# Substitutions in an antibody Fv against a SPOR domain-containing protein

Target, a bacterial SPOR domain-containing protein: MPDAVKSRYVIQLERPGERVDMEFVRALLGGTGVELDAEYGPVPVNPGLGRFVVRGFASPEARALAERIPGIKFFADARQQPVD

Starting design, VH then VL, each chain numbered sequentially: VH: EVQLVESGGGVVQPGRSLRLSCAASGFTFSRNGMHWVRQAPGRGLEWVAVISVVDSRTHYVDSVKGRFTISRDNSKNTLYLQMNSLRAEDTAVYFCASESEDLPNTIEYWGQGTLVTVSS VL: DIQMTQSPSSLSASVGDRVTITCRASQSVNIWLNWYQQKPGKAPNLLIFAGSFLLSGVPSRFSGSGSGTEFTLTISSLQPEDFAAYYCLQTYSTPATFGQGTRLEIK

The two are predicted to dock like this:
Amino acid sequence: MPDAVKSRYVIQLERPGERVDMEFVRALLGGTGVELDAEYGPVPVNPGLGRFVVRGFASPEARALAERIPGIKFFADARQQPVD
Amino acid sequence: EVQLVESGGGVVQPGRSLRLSCAASGFTFSRNGMHWVRQAPGRGLEWVAVISVVDSRTHYVDSVKGRFTISRDNSKNTLYLQMNSLRAEDTAVYFCASESEDLPNTIEYWGQGTLVTVSS
Amino acid sequence: DIQMTQSPSSLSASVGDRVTITCRASQSVNIWLNWYQQKPGKAPNLLIFAGSFLLSGVPSRFSGSGSGTEFTLTISSLQPEDFAAYYCLQTYSTPATFGQGTRLEIK
């Protein structure tokens, strides 16, 4: 099978009741294959919902594994994909 | 194609209750936060409530706290707004709105709204 | 709560004009500001997300800029279909809050 292409994502986490810092995110996404951007985030987006964003690179397989974790959603990085 | 269809609006007297429903299709309902937004006649948009994905956490604008309850049934792809102790200032078109599947932290999809009129 | 102050409240303009609408937040909303267009009797339509990114299918005459506390929607050459109401919405903090709106009317 051809190797999957990694794409850049904004990754939204919704983890109510957790202290979300970058070490937490690394631990949460560890083993999925997601490569986190250490220079970005986690940015609070709706702290009342426990919602934060980070950025990273992932293959389709890494994304699929990470999205099995409750509260994880991947979005194409908007700066890469304001689409035609 | 994403569709959101509100129902349950009508004319009611102050102090009464209504329950709004919003039938959703064309996206994975259970993975997206859902919102109610209202617009009084001739007025601007006012955000009313959200129900999140994880633990179905809810938040409300202050003017409806204790009177309105947002809820969802993921098995039916349906969002609800229970509106109790209605007041004249609650008169508005109520829109169901969904967060985007493709755009982070963005309310993208809207229904056409259902009118609630609170009048004696 | 974060208040959004939108200006102007109304604007009269002619086809072909360049128009600018501004939203100011009472505290930083990072980039998490959306712009919506609403025509009479219709639901709002998303134009711009995350401050500056144009939704697919929205004409290129629309643009957004800003971050933090000040955001601008620009229509570079106004067309007849652009006469509508416009709203900004911050989604950075709950409760989410709209600006009070701008009614763009034909001169």
């Amino acid at each position: 099978m051809p190797d999957a292409v990694k794409s850049r994502y904004v990754i939204q986490l919704e983890r109510p009741g957790e202290r979300v810092d970058m070490e937490f995110v690394r631990a949460l996404l560890g083993g999925t294959g997601v490569e986190l951007d250490a220079e970005y985030g986690p940015v609070p987006v709706n702290p009342g919902l426990g919602r934060f964003v980070v950025r990273g690179f992932a293959s389709p397989e890494a994304r699929a594994l990470a999205e099995r974790i409750p509260g994880i959603k991947f979005f194409a990085d908007a700066r890469q994909q304001p689409v035609d | 194609e994403v569709q959101l269809v509100e129902s349950g609006g009508g004319v009611v007297q102050p102090g009464r209750s209504l329950r709004l429903s919003c039938a959703a299709s064309g996206f994975t309902f259970s993975r997206n936060g859902m919102h109610w937004v209202r617009q009084a006649p001739g007025r601007g948009l006012e955000w009313v409530a959200v129900i999140s994905v994880v633990d179905s956490r809810t938040h409300y604008v202050d003017s409806v706290k204790g009177r309105f309850t947002i809820s969802r049934d993921n098995s039916k792809n349906t969002l609800y707004l229970q509106m109790n102790s209605l007041r004249a200032e609650d008169t508005a078109v109520y829109f169901c709105a969904s967060e985007s599947e493709d755009l982070p932290n963005t309310i993208e999809y809207w229904g056409q709204g259902t009118l609630v009129t609170v009048s004696s | 709560d974060i208040q959004m102050t939108q200006s102007p409240s109304s604007l009269s303009a002619s086809v072909g004009d360049r128009v600018t609408i501004t939203c100011r937040a009472s505290q930083s909303v990072n980039i998490w500001l959306n712009w919506y267009q609403q025509k009479p009797g219709k639901a709002p339509n998303l134009l711009i997300f995350a401050g500056s990114f144009l939704l697919s299918g929205v004409p290129s005459r629309f643009s957004g800029s800003g971050s933090g506390t000040e955001f601008t929607l620009t229509i570079s050459s106004l067309q007849p279909e652009d006469f509508a109401a416009y709203y900004c919405l911050q989604t950075y903090s709950t409760p989410a809050t709209f600006g009070q709106g701008t009614r763009l009317e034909i001169k």

All the structures and binding outcomes described here were computed by a model; none was measured in a laboratory.

## Candidate 1: VH R31Q/S52I/H59N

The first candidate carried R31Q/S52I/H59N in VH. Predicted binding was unchanged, so the starting design remained the baseline. There, Arg31 in CDR-H1 formed a salt bridge with the target's Glu67. In CDR-H2, Ser52 hydrogen-bonded to Glu14, and His59 bonded to the backbone of Gly48 and lay against Leu49. Gln31 instead made a backbone hydrogen bond to Lys73, Ile52 rested on Glu14 and Leu49, and Asn59 found no steady partner. Perhaps Ile52's new nonpolar contact with Leu49 offset some of the lost polar ones.

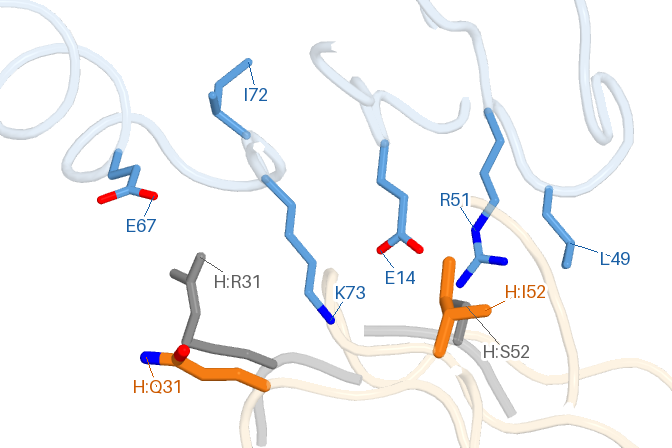
VH S52I and R31Q near target residues Glu14, Leu49, Glu67 and Lys73, with old side chains gray, new ones orange and the target blue. Dashes in these pictures mark polar contacts in a single prediction; the text goes by what most predictions agree on, which may be fewer bonds.

## Candidate 2: VH S52K with VL Y92W/T94A

This candidate combined S52K in VH with Y92W/T94A in VL. Predicted binding was strongly reduced, and the baseline stood. Ser52 had bonded to Glu14; in CDR-L3, Tyr92 had rested on Pro44 and Val45, and Thr94 had hydrogen-bonded to Asn46. The model could not place any of the three new side chains reliably, so their contacts cannot be read. Ala94 lacks the hydroxyl that Thr94 offered Asn46, which may have contributed, but the three effects were not separated.

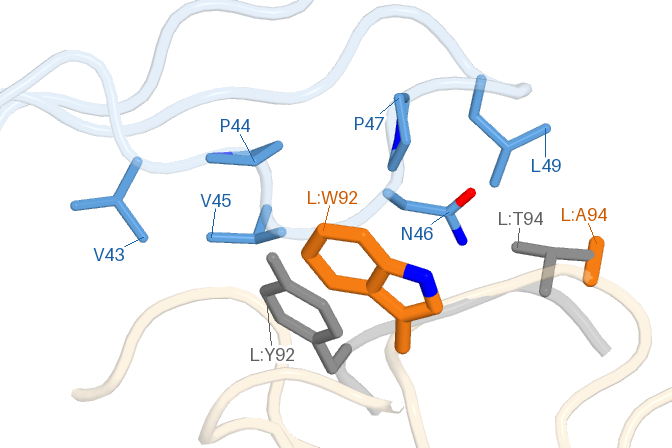
VL Y92W and T94A beside target residues Pro44, Val45 and Asn46.

## Candidate 3: VH P104F with VL T94S

Next came P104F in CDR-H3 of VH and T94S in VL. The model again called predicted binding unchanged, and neither substitution was kept. Pro104 had rested on Phe75 alone. Phe104 spread over Val10, Gln12, Val45, Val53, Phe75 and Gln80, and its backbone bonded to Gln80. Ser94 retained the hydrogen bond to Asn46. Elsewhere, VH Asn105 lost its backbone bond to Gln12, and VL Tyr92 lost its contact with Pro44. These losses may have cancelled what the larger aromatic ring gained.

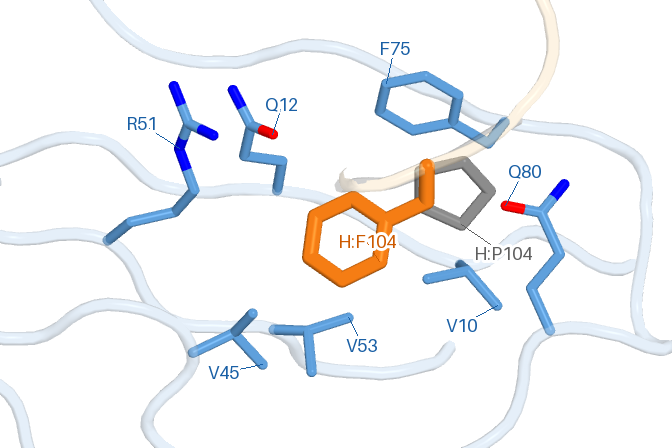
VH P104F among target residues Val10, Val45, Phe75 and Gln80.

## Candidate 4: VH N32H/E99D

N32H in CDR-H1 and E99D in CDR-H3 were tried together in VH. Predicted binding was reduced, leaving the baseline in place. Yet both direct contacts survived: His32, like Asn32, hydrogen-bonded to Lys73, and Asp99, like Glu99, formed a salt bridge with Arg51. VH Glu101 even gained a salt bridge with Lys73, while VH Val54 lost its backbone bond to Glu14 and VL Tyr92 its contact with Pro44. The contacts do not clearly explain the drop.

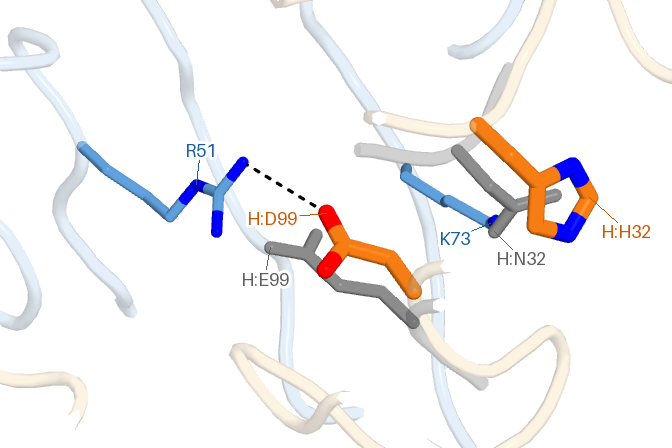
VH N32H and E99D facing target residues Lys73 and Arg51.

## Candidate 5: VH R57K/S100N with VL S93G

The substitutions here were R57K/S100N in VH and S93G in VL. The result was reduced predicted binding, and none was carried forward. In CDR-H2, Arg57 had rested on Pro16; Lys57 instead bonded to the backbone of Gly48. Ser100 and Asn100 both only grazed Lys73 and Phe75, and Gly93 made slight contact with Asn46. VH Asn105 also lost its backbone bond to Gln12. No single change accounts clearly for the result.

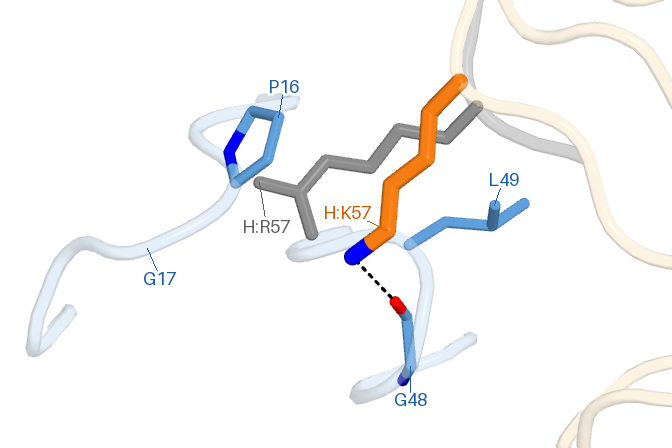
VH R57K near target residues Pro16, Gly48 and Leu49.

## Candidate 6: VH N32E with VL T94W

N32E in VH was paired with T94W in VL. Predicted binding was reduced, so the baseline did not move. On paper the new contacts looked attractive: Glu32 formed a salt bridge with Lys73 in place of a hydrogen bond, and Trp94 rested on Asn46 and Leu49. Against that, Thr94's hydrogen bond to Asn46 disappeared, as did Val53's backbone bond to Glu14. The contacts leave the cause open, and show that a new salt bridge need not improve a prediction.

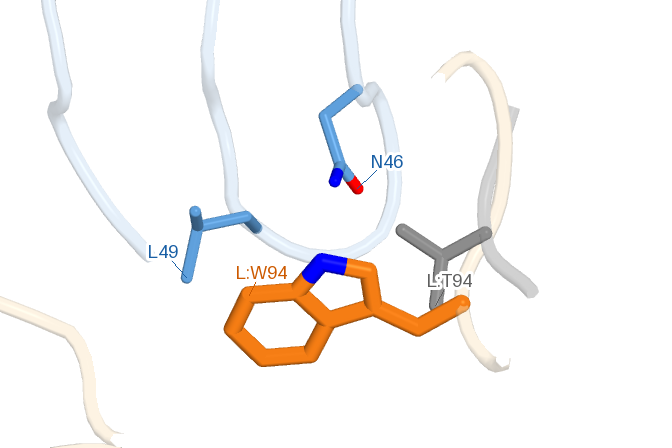
VL T94W beside target residues Asn46 and Leu49.

## Candidate 7: VH R57K with VL S56R

R57K returned in VH, this time with S56R in CDR-L2 of VL. Predicted binding was unchanged, and the baseline was retained. Lys57 rested on Pro16 just as Arg57 had, while residue 56 of VL had no steady target contact before or after. Both side chains at VH 57 are long and positively charged, which may be why the swap was tolerated here. It also makes R57K an unlikely sole cause of the drop seen with S100N and S93G.

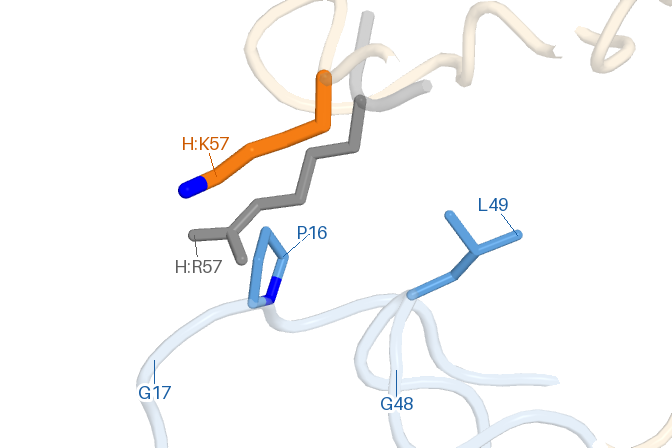
VH R57K against target residues Pro16, Gly48 and Leu49.

## Candidate 8: VH S56G with VL Y92F

This candidate joined S56G in CDR-H2 of VH to Y92F in CDR-L3 of VL. Predicted binding was improved, and both substitutions entered the new baseline. Residue 56 of VH had no steady target contact in either form. Phe92 kept Tyr92's contacts with Pro44 and Val45 and added Pro47. Losing the hydroxyl may suit these nonpolar neighbors, although the two changes were not tested apart. The backbone bonds from VH Val53 and Val54 to Glu14 were lost, so not every contact moved in the design's favor.

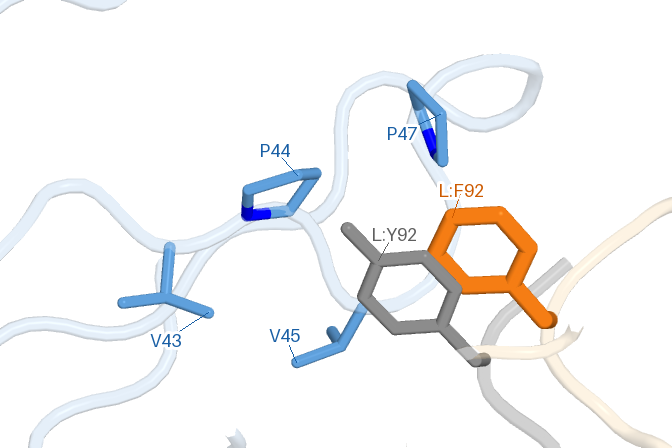
VL Y92F against target residues Pro44, Val45 and Pro47.

## Candidate 9: VH E101S/D102F/N105V

Three CDR-H3 residues changed at once: E101S/D102F/N105V. Predicted binding was strongly reduced, and the baseline from candidate 8 held. Residues 101 and 102 had made only glancing contacts and still did. Asn105 had done much more, bonding through its backbone to Gln12 and through its side chain to Arg51 and the backbone of Val45. Val105 kept only the contact with Val45. A valine side chain cannot hydrogen-bond, a likely part of the loss.

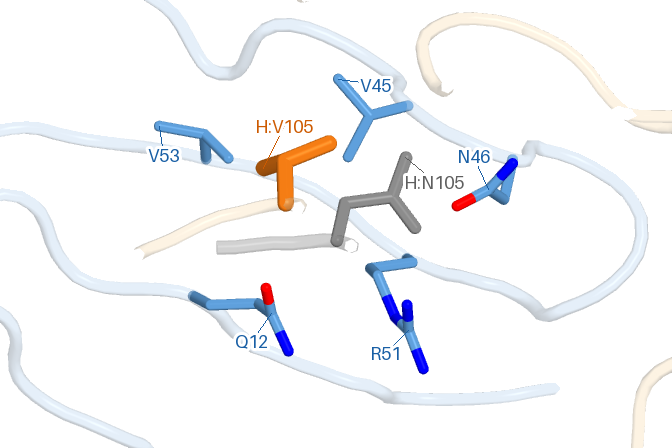
VH N105V near target residues Gln12, Val45 and Arg51.

## Candidate 10: VL N30Y/F53H/F92Q

All three substitutions, N30Y/F53H/F92Q, were in VL, one in each CDR. They left predicted binding reduced, and the baseline was kept. Tyr30 lost Asn30's slight contact with Pro44. His53 still lay on Gln80, and added contact with Gln81 and a hydrogen bond to its backbone. Gln92, however, only grazed Pro44, Val45, Asn46 and Pro47, where Phe92 had sat firmly against the prolines and valine. Polar glutamine probably suits that nonpolar patch less well than an aromatic ring.

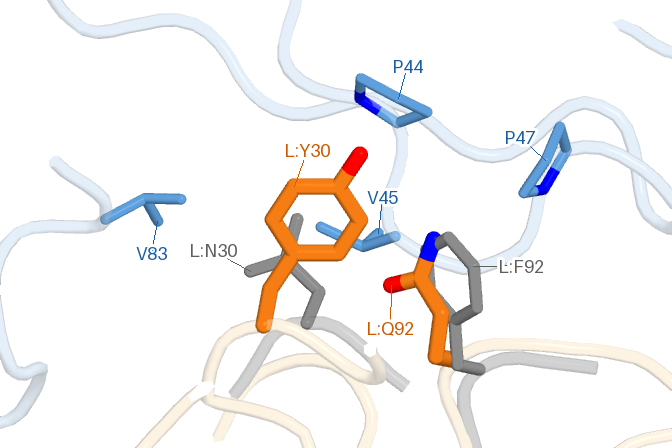
VL F92Q and N30Y near target residues Pro44, Val45 and Pro47.

## Candidate 11: VH N32L/S100R

N32L and S100R both changed VH residues that faced the target's Lys73. Predicted binding was strongly reduced, and neither was adopted. In the baseline, Asn32 hydrogen-bonded to Lys73 through its side chain and Ser100 through its backbone. Neither replacement could be placed reliably. Arg100 would bring a positive charge toward a positively charged lysine, a plausible source of trouble, though Leu32 may share the blame.

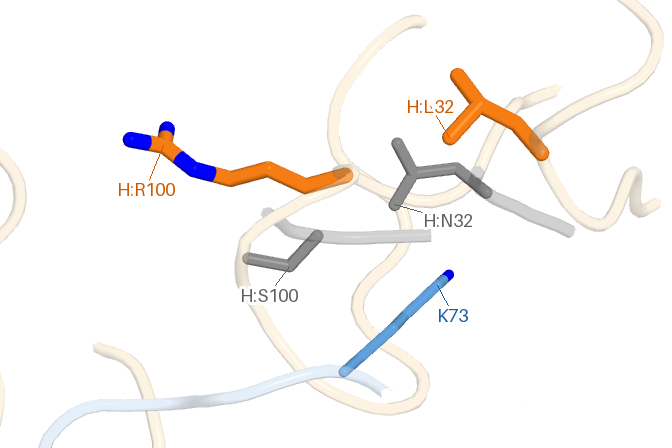
VH S100R and N32L near target residue Lys73.

## Candidate 12: VH R57L/H59T with VL I31L

Here R57L/H59T in CDR-H2 of VH accompanied I31L in CDR-L1 of VL. Predicted binding was reduced, and the baseline stayed put. Leu57 moved from Pro16 to Leu49, while Thr59 only brushed Leu49, where His59 had rested. Residue 31 of VL had no steady target contact in either form. VH Glu101 gained a salt bridge with Lys73, which did not rescue the prediction. Loss of positive charge at VH 57 may have hurt, since lysine was tolerated there in candidate 7, but this was not isolated.

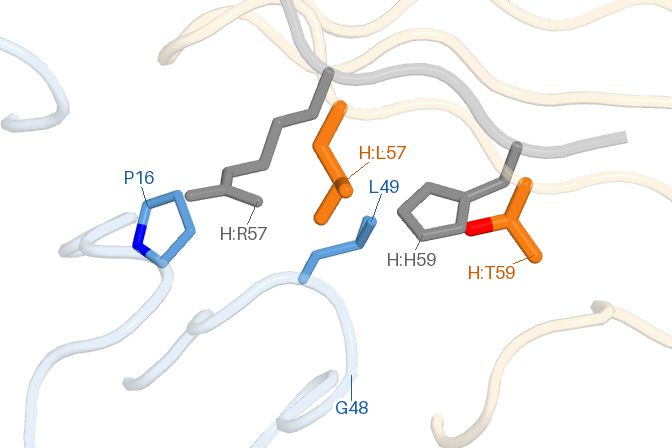
VH R57L and H59T near target residues Pro16, Gly48 and Leu49.

## Candidate 13: VH L103H with VL T94E

L103H in CDR-H3 of VH was combined with T94E in CDR-L3 of VL. Predicted binding was improved, and both joined the baseline. Residue 103 only skimmed Phe75 before and after. Thr94 had made one hydrogen bond to Asn46; Glu94 rested on Asn46 and Gly48, bonded to Asn46 through its backbone and reached the backbone of Gly48 with its side chain. Glutamate's longer polar side chain probably helped, though L103H cannot be excluded. VH Asn105 lost two hydrogen bonds.

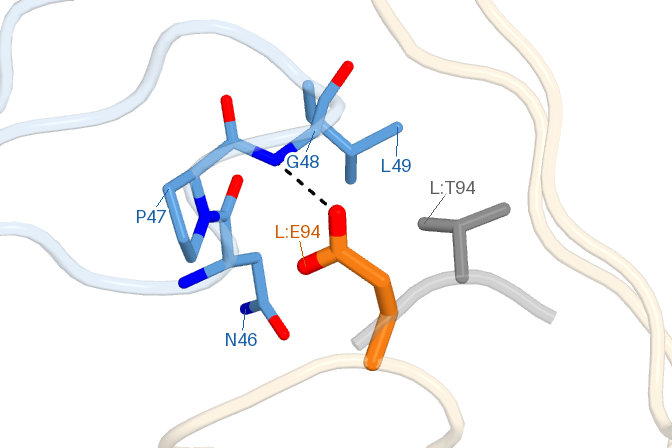
VL T94E reaching target residues Asn46 and Gly48.

## Candidate 14: VH S52G with VL T91V/S93N

S52G in VH was introduced with T91V/S93N in VL. Predicted binding was strongly improved, and all three were carried forward. Ser52 had rested on Leu49; Gly52 only grazed it and Glu14. Val91 preserved the backbone hydrogen bond to Asn46, and Asn93 touched Asn46 and Pro47 lightly. Elsewhere, VH Asn105 gained a hydrogen bond to Asn46, and VL Glu94 one to the backbone of Leu49. Smaller glycine may have let the loops settle better, but the contacts do not show which change mattered.

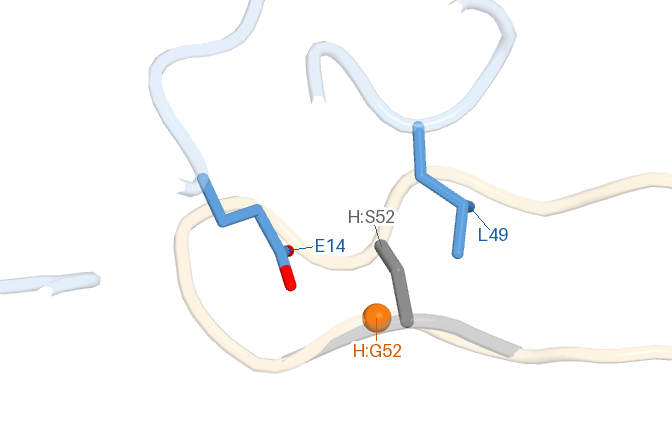
VH S52G near target residues Glu14 and Leu49.

## Candidate 15: VH E101D/H103P with VL E94T

This candidate changed VH by E101D/H103P and returned VL residue 94 to threonine through E94T. Predicted binding was strongly reduced, and the baseline from candidate 14 remained. Asp101 lost Glu101's salt bridge with Lys73, Pro103 lost a slight contact with Phe75, and Thr94 only skimmed Asn46 and Gly48, without Glu94's bonds to the backbones of Gly48 and Leu49. Both acidic positions received shorter side chains, which may explain the missing contacts.

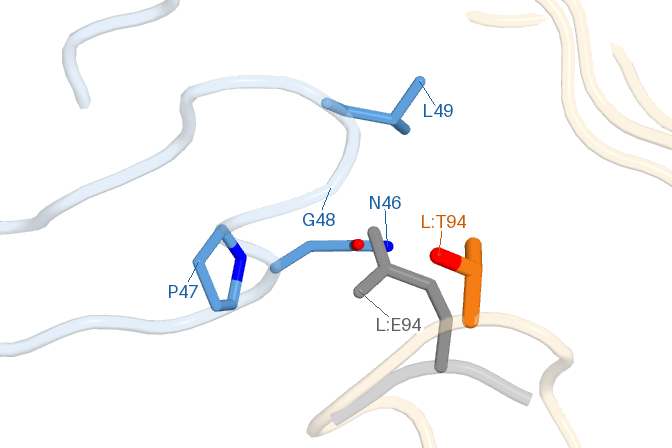
VL E94T near target residues Asn46, Gly48 and Leu49.

## Candidate 16: VH E101F/P104W/N105L

The substitutions E101F/P104W/N105L all fell in CDR-H3. Predicted binding was reduced, and none was kept. Trp104 covered Val10, Phe75, Ala76, Asp77 and Ala78 and bonded to the backbone of Ala76. But Phe101 gave up the salt bridge with Lys73, and Leu105 exchanged a hydrogen bond to Asn46 for contact with Val45. The added aromatic surface apparently did not repay the lost polar contacts.

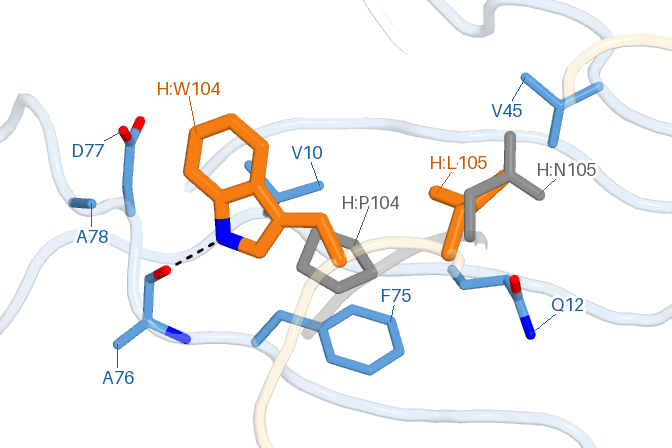
VH P104W and N105L near target residues Val45, Phe75 and Ala76.

## The final design

Candidate 14 was the overall best, with predicted binding strongly improved over the starting design. It carried S52G/S56G/L103H in VH and T91V/Y92F/S93N/T94E in VL.

Final design, VH then VL: VH: EVQLVESGGGVVQPGRSLRLSCAASGFTFSRNGMHWVRQAPGRGLEWVAVIGVVDGRTHYVDSVKGRFTISRDNSKNTLYLQMNSLRAEDTAVYFCASESEDHPNTIEYWGQGTLVTVSS VL: DIQMTQSPSSLSASVGDRVTITCRASQSVNIWLNWYQQKPGKAPNLLIFAGSFLLSGVPSRFSGSGSGTEFTLTISSLQPEDFAAYYCLQVFNEPATFGQGTRLEIK

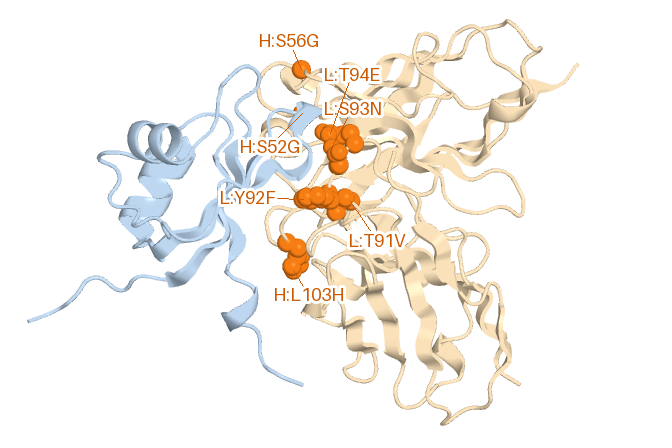
The whole final complex, with the target pale blue, the binder pale orange and the side chains that differ from the start shown as orange spheres.

## What this target wants from a binder

The predictions favored a polar, partly acidic VH surface facing Lys73 and Arg51. Asn32 was best left alone: histidine, glutamate and leucine all came with reduced predictions, always alongside other changes. Glu99 and Glu101 formed salt bridges in the final model, and every replacement tried at either position accompanied a loss. Asn105 favored a side chain able to hydrogen-bond, since valine and leucine both fared worse in combination. Arginine at 100, close to Lys73, is best avoided.

In CDR-H2, glycine at 52 belonged to the best design, isoleucine was tolerated and lysine appeared in a strongly reduced one. Position 57 seemed to accept arginine or lysine more readily than leucine. At 104, larger aromatics gained contacts without improving the prediction.

In CDR-L3, residue 92 favored phenylalanine against Pro44 and Val45, over tryptophan or glutamine. Residue 94 favored glutamate, which reached the backbones of Gly48 and Leu49; serine matched threonine, while alanine and tryptophan came with losses. Because substitutions were nearly always tested together, these are leanings rather than proven rules, and whether any of these designs binds remains unknown.